The target is an L,D-TPase catalytic domain-containing protein from Alicyclobacillaceae.

Target sequence: MNLRSAFLIGFFLLSGVTSLPASDSYIRIDKSENKLTYYYFNVPLRSFPVATGRLKEDTPIGTYGVVMMVKNPWYLKTNIAGGSPDNPLGVRWIGLDVPGTDGSKYGIHGTNRPELIGSHVSAGCVRMKNTDVTWLYDHVHPGTLVEIVD

Starting minibinder sequence: QKSFAERMEKMRKKMMKKMRKNFDENGTFEGVEYSKEDKKKMKKLRKEFKKLMKKNGFDPKDFEVYYRYKGKRVKFDEELQVFFPQLYPDDPDQ

Here is the predicted structure of the unmutated complex.
């Protein structure tokens, strides 16, 4: 057992849970590079270009857990159906437990404007191309850790 | 008045607050009591969302929500899932 795994095992033993979390996987989002890296057993297995917040404070630095996952999210503000090519959320929503929120405000999601990937243009969410976020969605679970850094 | 999306969000937040409180106090997400007024609002919002689904040819199997609180998955039936696709725009330039 390596040193990185000992922390996760200790957390579950303290909570009375006898099973390990599903994840020796985690996500690191580097805002300065506009880059999301998926780690599996601490190996950077895949990296993806992303769009992040327009202002430095818009995409909060920190470590969060995935708390909500929605396939084909509806954009109810303007009544755009889930799965529509016009939907600004794209095909997936991966919601984060940023303090004071419930997973519906900050997240990693797809886009209907893939040309903006690589830019600092969002109000705080992390945008991905739809093919990229579909892959990511299939490889994360509620509880997957997401670290957001500068 | 308030938009459909805002009314859905407000109801969802109220539901989640009550479900979390019930779990914290009683260990379950079930058996949550809602006021008569809130039950009426829920029924109206579900009816409005069903009309929107029908208008847009929505396929329920393409809509899926996972949510977790304190290590436990919150299970939603189809009538409750309609409250959870309320997502905010994060791009003022779109």
């Amino acid at each position: 057992m390596n040193l990185r795994s000992a922390f996760l095992i200790g957390f579950f033993l303290l909570s009375g849970v006898t099973s390990l979390p599903a994840s020796d996987s985690y996500i690191r989002i580097d805002k300065s590079e506009n880059k999301l890296t998926y780690y599996y057993f601490n190996v950077p297995l895949r990296s993806f270009p992303v769009a992040t917040g327009r202002l430095k404070e818009d995409t909060p630095i920190g470590t969060y857990g995935v708390v909500m996952m929605v396939k084909n999210p509806w954009y109810l503000k303007t009544n755009i159906a889930g799965g529509s090519p016009d939907n600004p959320l794209g095909v997936r929503w991966i919601g984060l437990d940023v303090p004071g929120t419930d997973g519906s405000k900050y997240g990693i999601h797809g886009t209907n404007r893939p040309e903006l990937i690589g830019s600092h243009v969002s109000a705080g969410c992390v945008r991905m191309k739809n093919t990229d976020v579909t892959w990511l969605y299939d490889h994360v679970h509620p509880g997957t850790l997401v670290e957001i850094v500068d | 008045q308030k938009s459909f999306a805002e009314r859905m969000e407000k109801m969802r937040k109220k539901m989640m607050k009550k479900m979390r409180k019930n779990f914290d106090e009683n260990g379950t997400f079930e058996g949550v009591e809602y006021s008569k007024e809130d039950k009426k609002k829920m029924k109206k919002l579900r009816k409005e969302f069903k009309k929107l689904m029908k208008k847009n040819g929505f396929d329920p199997k393409d809509f899926e929500v996972y949510y977790r609180y304190k290590g436990k998955r919150v299970k939603f039936d189809e009538e409750l899932q309609v409250f959870f696709p309320q997502l905010y725009p994060d791009d003022p330039d779109q």

All structures here, and the binding outcomes drawn from them, are computed rather than measured.

The first candidate makes two swaps in the binder, F49→K and D90→G, and its predicted affinity is lower than that of the starting design, which remains the baseline. F49 originally rests on target W74, and D90 on target A123. The candidate cannot be placed reliably on the target, so its contacts offer no explanation.

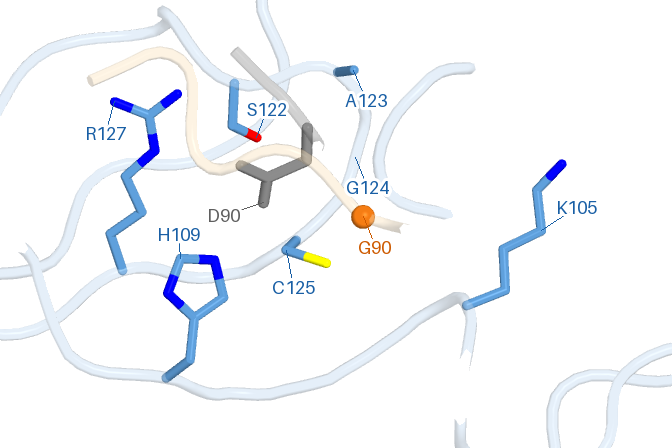
D90→G near target K105, A123 and R127, with the candidate laid onto the earlier pose, the old side chain in gray, the new residue in orange and target residues in blue. Only one of the repeated predictions is pictured each time, with dashes for its possible hydrogen bonds; only those that persist from model to model count as bonds in the text.

For R73→T with P85→M, the predicted change in binding is a large increase. R73, in the second strand, has no steady partner, whereas T73 meets target P142. P85 only grazes target W74, whereas M85 forms a backbone hydrogen bond with it. Proline lacks an amide hydrogen and constrains the chain, so replacing it plausibly permits this pairing, although neither swap is tested alone. Both enter the baseline.

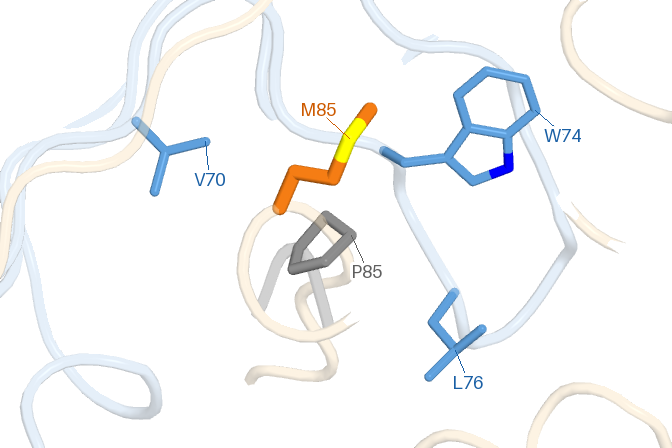
P85→M beside target V70, W74 and L76.

Modelled binding after A5→I and Y67→F is much weaker. A5, in the first helix, sits against target L76, and Y67, in the first strand, against target M68. Neither replacement holds a steady contact, and binder F63 also leaves target W74. Either swap could be responsible.

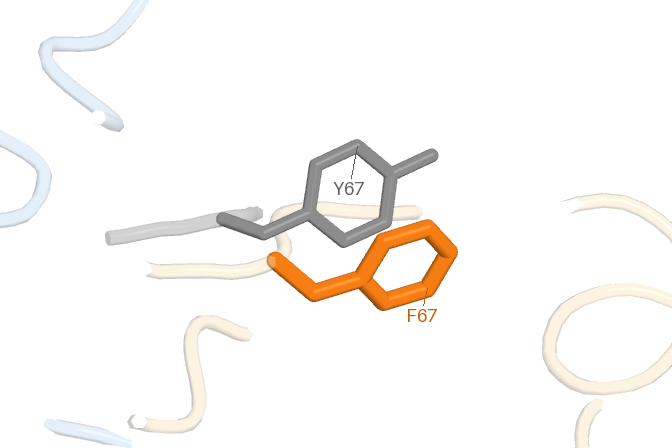
Y67→F, with the old binder laid onto the new pose and no target residue close enough to draw.

In the candidate with A5→M and E64→I, predicted recognition of the target is far poorer than in the baseline. M5 still reaches target L76. E64, however, pairs its backbone with target K71 and hydrogen-bonds to target Y137, and I64 keeps neither bond. Binder D62 also loses its bond to target N72, suggesting that this end of the strand loosens.

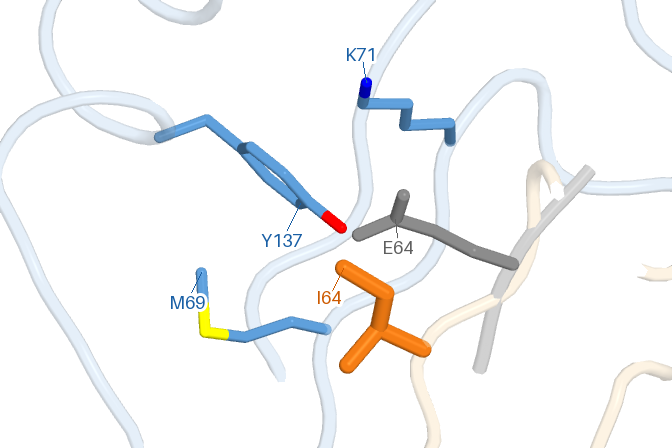
E64→I beside target M69, K71 and Y137.

The candidate with A5→F and M16→K, set against the baseline, is expected to be a much weaker binder. F5 loses alanine's contact with target L76, and K16, despite its complementary charge, only brushes target D102, on which M16 rests. Three larger residues at position 5 have now accompanied large losses, which suggests limited room there, though each comes with a second swap.

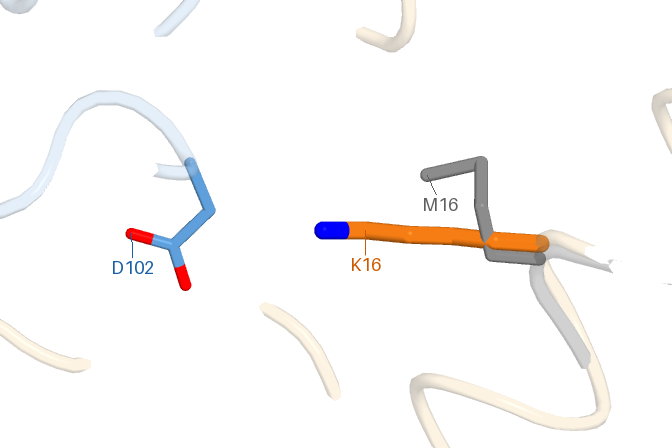
M16→K near target D102, with the old binder laid onto the new pose.

With Q86→I and P92→D, predicted affinity is about the same, and the baseline stands. I86 keeps glutamine's contact with target L76 but not with W74, and D92 gives up a backbone hydrogen bond to target R127. New hydrogen bonds from the same binder loop to target K105 and H109 may compensate.

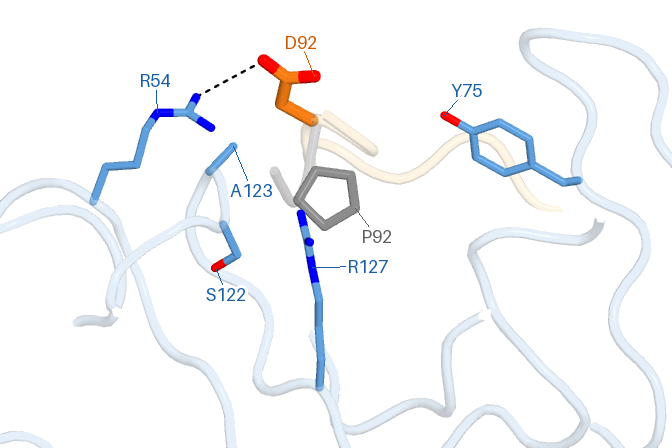
P92→D near target R54, Y75, A123 and R127.

For R12→E with F84→L, the computed change in binding is a decrease. R12 forms a salt bridge with target D102 and a hydrogen bond with target S104, while E12 brings a negative charge close to that same aspartate. Position 84 hardly reaches the target in either form, so repulsion is the likelier cause.

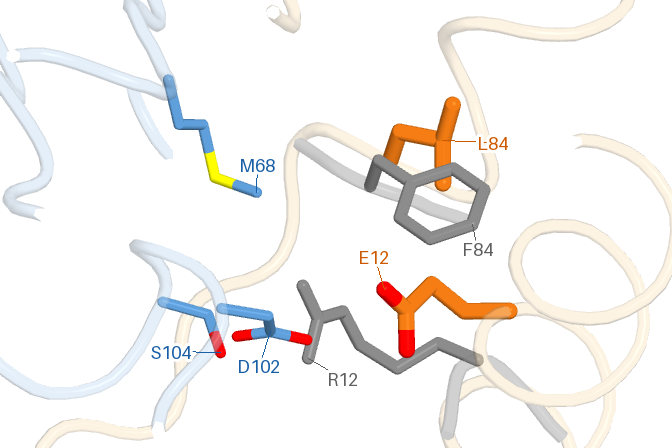
R12→E and F84→L with target M68, D102 and S104.

Predicted binding after L52→T is stronger. L52, in the second helix, merely skims target W74 and N79, whereas T52 settles against W74. The shorter, branched side chain may fit more easily beside the large indole ring. The gain comes even though binder D90 loses its salt bridge to target K105, and T52 joins the baseline.

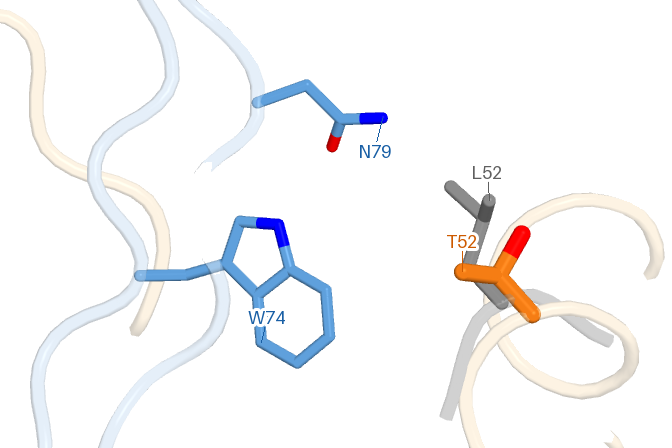
L52→T beside target W74 and N79.

In the P92→V candidate, modelled recognition is about equal to that of the baseline. Valine keeps proline's contact with target Y75 and adds target P88 and L89. Extra nonpolar contact near the binder's tail apparently counts for little, and P92 stays.

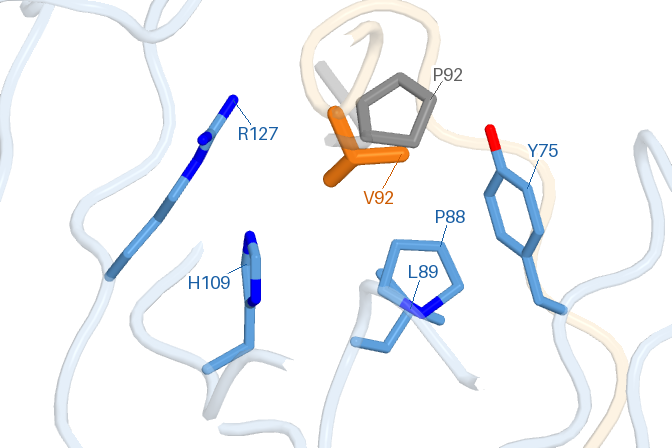
P92→V near target Y75, P88 and L89.

The candidate with F49→M and F63→S is predicted to be a stronger binder than the baseline. M49 lies against target W74, as F49 does. S63 trades phenylalanine's contacts with target N72, W74 and G82 for a hydrogen bond to the backbone of target K71, while binder N56 gains contact with target W74 and A81. Less bulk may let the second helix settle around the tryptophan. Both swaps are carried forward.

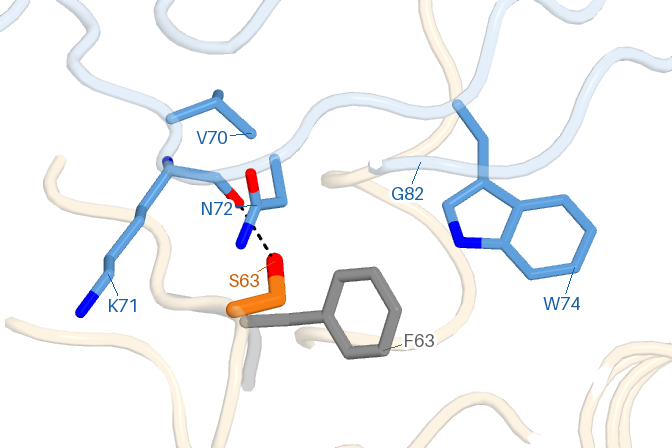
F63→S beside target K71, N72, W74 and G82.

With E64→I and Y66→N, computed affinity is far lower. Both positions keep their backbone bonds, to target K71 and M69 respectively, but isoleucine loses glutamate's packing and hydrogen bond with target Y137. Strand pairing alone thus seems insufficient, although the loss cannot be divided between the two side chains.

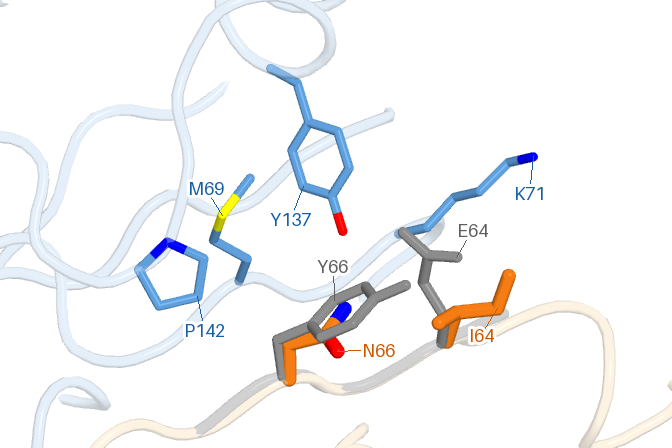
E64→I and Y66→N with target M69, K71, Y137 and P142.

For T73→W with D90→Q, the predicted change in binding is a large decrease. W73 still meets target P142. Q90 retains the backbone bond to target K105 and the contact with target Y106, but no longer packs against the lysine. Added bulk at 73 or lost charge at 90 could matter, yet these modest contact changes do not explain so large a drop.

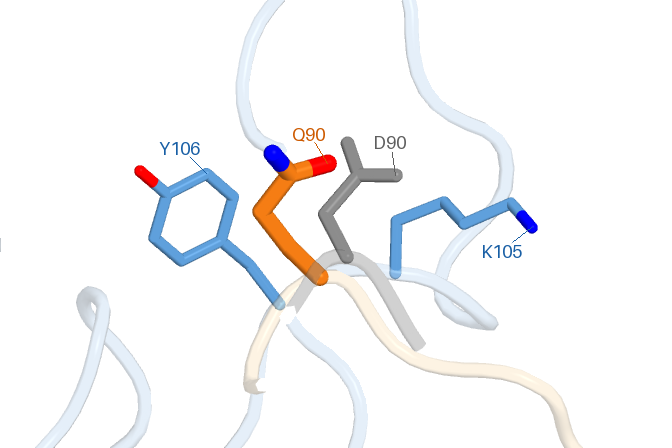
D90→Q beside target K105 and Y106.

Binding after R20→A and R68→Y is expected to be weaker. A20 loses the long arginine's contact with target D102. Y68 preserves the backbone pairing with target V67 and the contacts with target P142 and G143, and adds packing on V67. The visible loss is therefore at 20, though both swaps remove a positive charge.

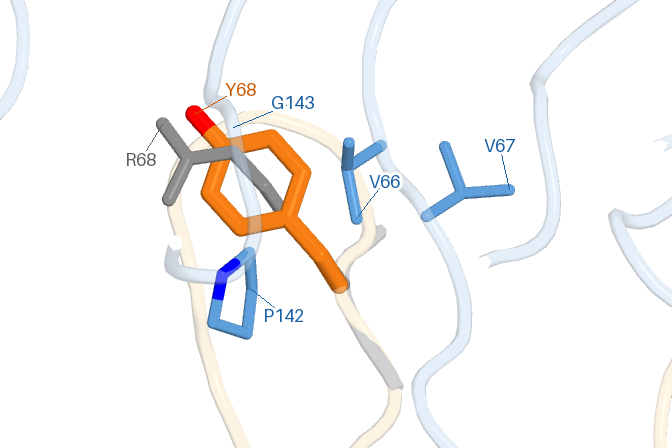
R68→Y beside target V66, V67, P142 and G143.

In the S63→W candidate, predicted recognition is poorer than in the baseline. Tryptophan recovers the earlier phenylalanine's contacts with target N72, W74 and G82, but forfeits serine's bond to target K71, and binder N56 and F58 both leave target W74. This single swap supports the inference that a small polar residue suits the site better than a ring that competes with its neighbors.

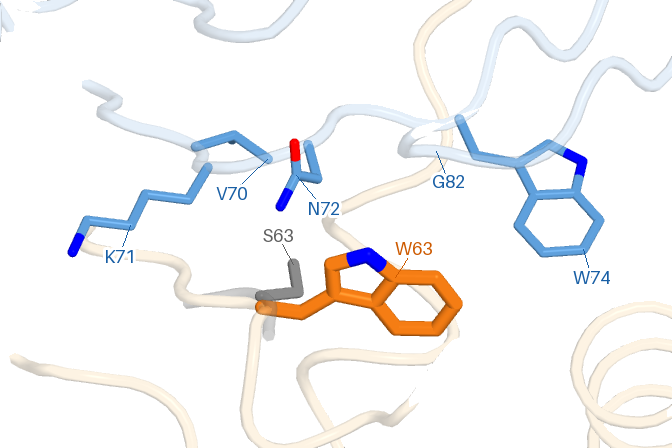
S63→W beside target K71, N72, W74 and G82.

The L87→A candidate is modelled as a roughly equivalent binder, and leucine is retained. L87 touches target P73, L89, W93 and S104 and bonds to the backbone of target W74 and L76. Alanine keeps only the W93 contact and the W74 bond. Gains elsewhere, including a salt bridge from binder R12 to target D102, may offset the loss.

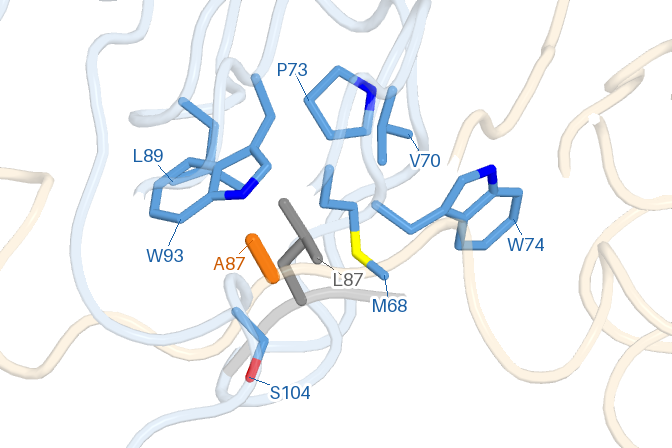
L87→A among target P73, W74, L89, W93 and S104.

With F4→V and Y66→A, predicted affinity is lower than the baseline's. V4 loses phenylalanine's contact with target L76. A66 maintains the backbone bond to target M69, but nearby binder E64 loses its hold on target Y137. The tyrosine may help position that glutamate, though either swap could account for the result.

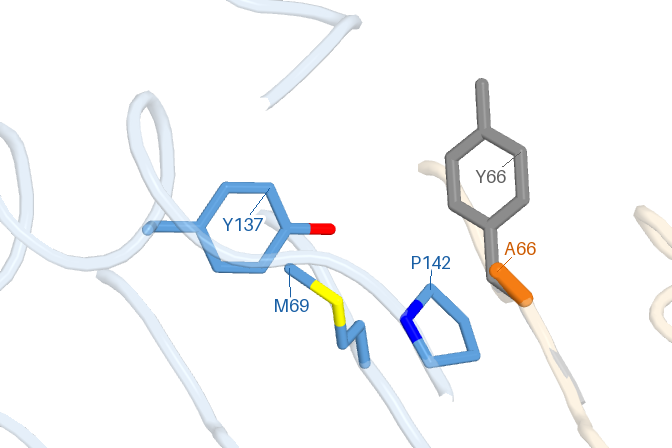
Y66→A near target M69, Y137 and P142.

For V65→L with L87→V, the computed change in binding is a decrease. L65 still rests on target V70, and V87 keeps all of leucine's partners except target P73. Elsewhere, binder F4 leaves target L76 and binder N56 leaves target W74. Since position 87 tolerates alanine, extra bulk at 65 is a reasonable suspect, but valine's branching at 87 could also contribute.

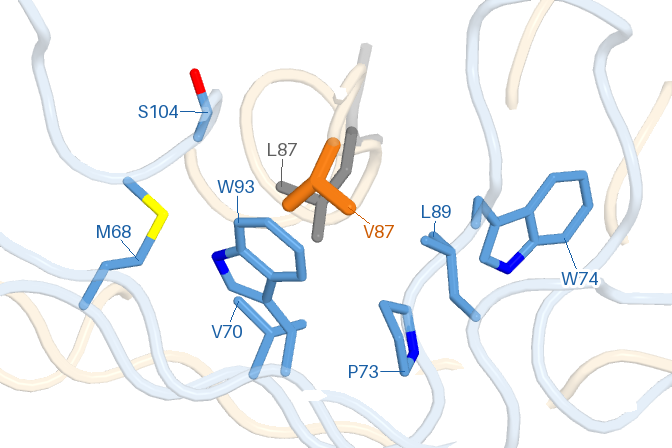
L87→V among target P73, W74, L89, W93 and S104.

Predicted binding after E64→D and Y88→F is about the same, and neither swap is kept. D64 retains the backbone bond to target K71 but no longer reaches target Y137. F88 keeps its backbone bond to target K105 while losing contact with target L76 and K77. The Y137 bond thus appears dispensable, and the contrast with isoleucine at 64 may instead reflect a preference for an acidic side chain near target K71.

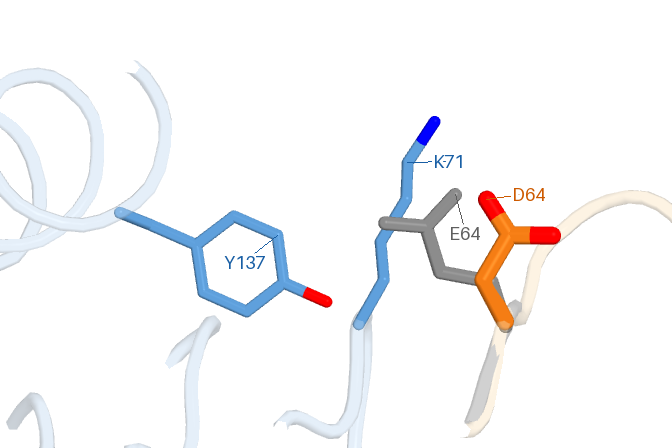
E64→D beside target K71 and Y137.

The best design overall carries F49→M, L52→T, F63→S, R73→T and P85→M. It has a confidently modelled interface and is predicted to bind far better than the start.

Final sequence: QKSFAERMEKMRKKMMKKMRKNFDENGTFEGVEYSKEDKKKMKKLRKEMKKTMKKNGFDPKDSEVYYRYKGKTVKFDEELQVFFMQLYPDDPDQ

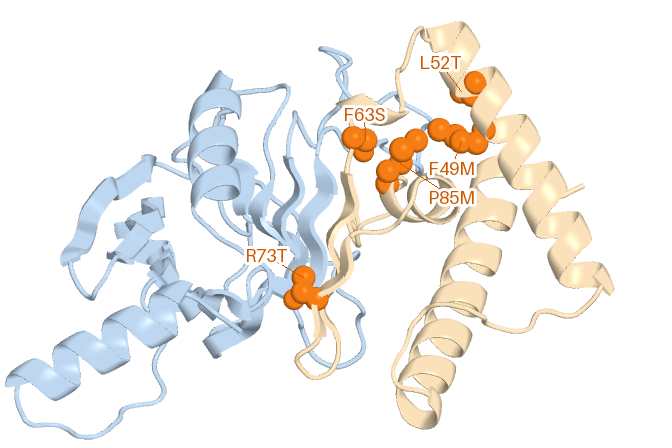
The whole final complex, with the target pale blue, the binder pale orange and the side chains that differ from the start as orange spheres.

The predictions favor a binder that pairs with this target's backbone in two places: binder residues 64, 66 and 68 along target K71, M69 and V67, and binder residues 85, 87 and 90 along target W74, L76 and K105. Around target W74, they favor threonine at binder position 52, a small hydrogen-bonding residue at 63 and, on the evidence of paired swaps, methionine at 49 and 85.

Paired swaps also suggest keeping an acidic residue at 64, valine at 65, tyrosines at 66 and 67, threonine at 73 and aspartate at 90. In the first helix, they point to an aromatic residue at 4 and a small one at 5 against target L76, with binder R12, M16 and R20 near target D102. Binder positions 87 and 92 appear more forgiving. The predictions disfavor bulk at 5 or 63, isoleucine at 64 and a negative charge facing target D102, and they do not reward added contact for its own sake.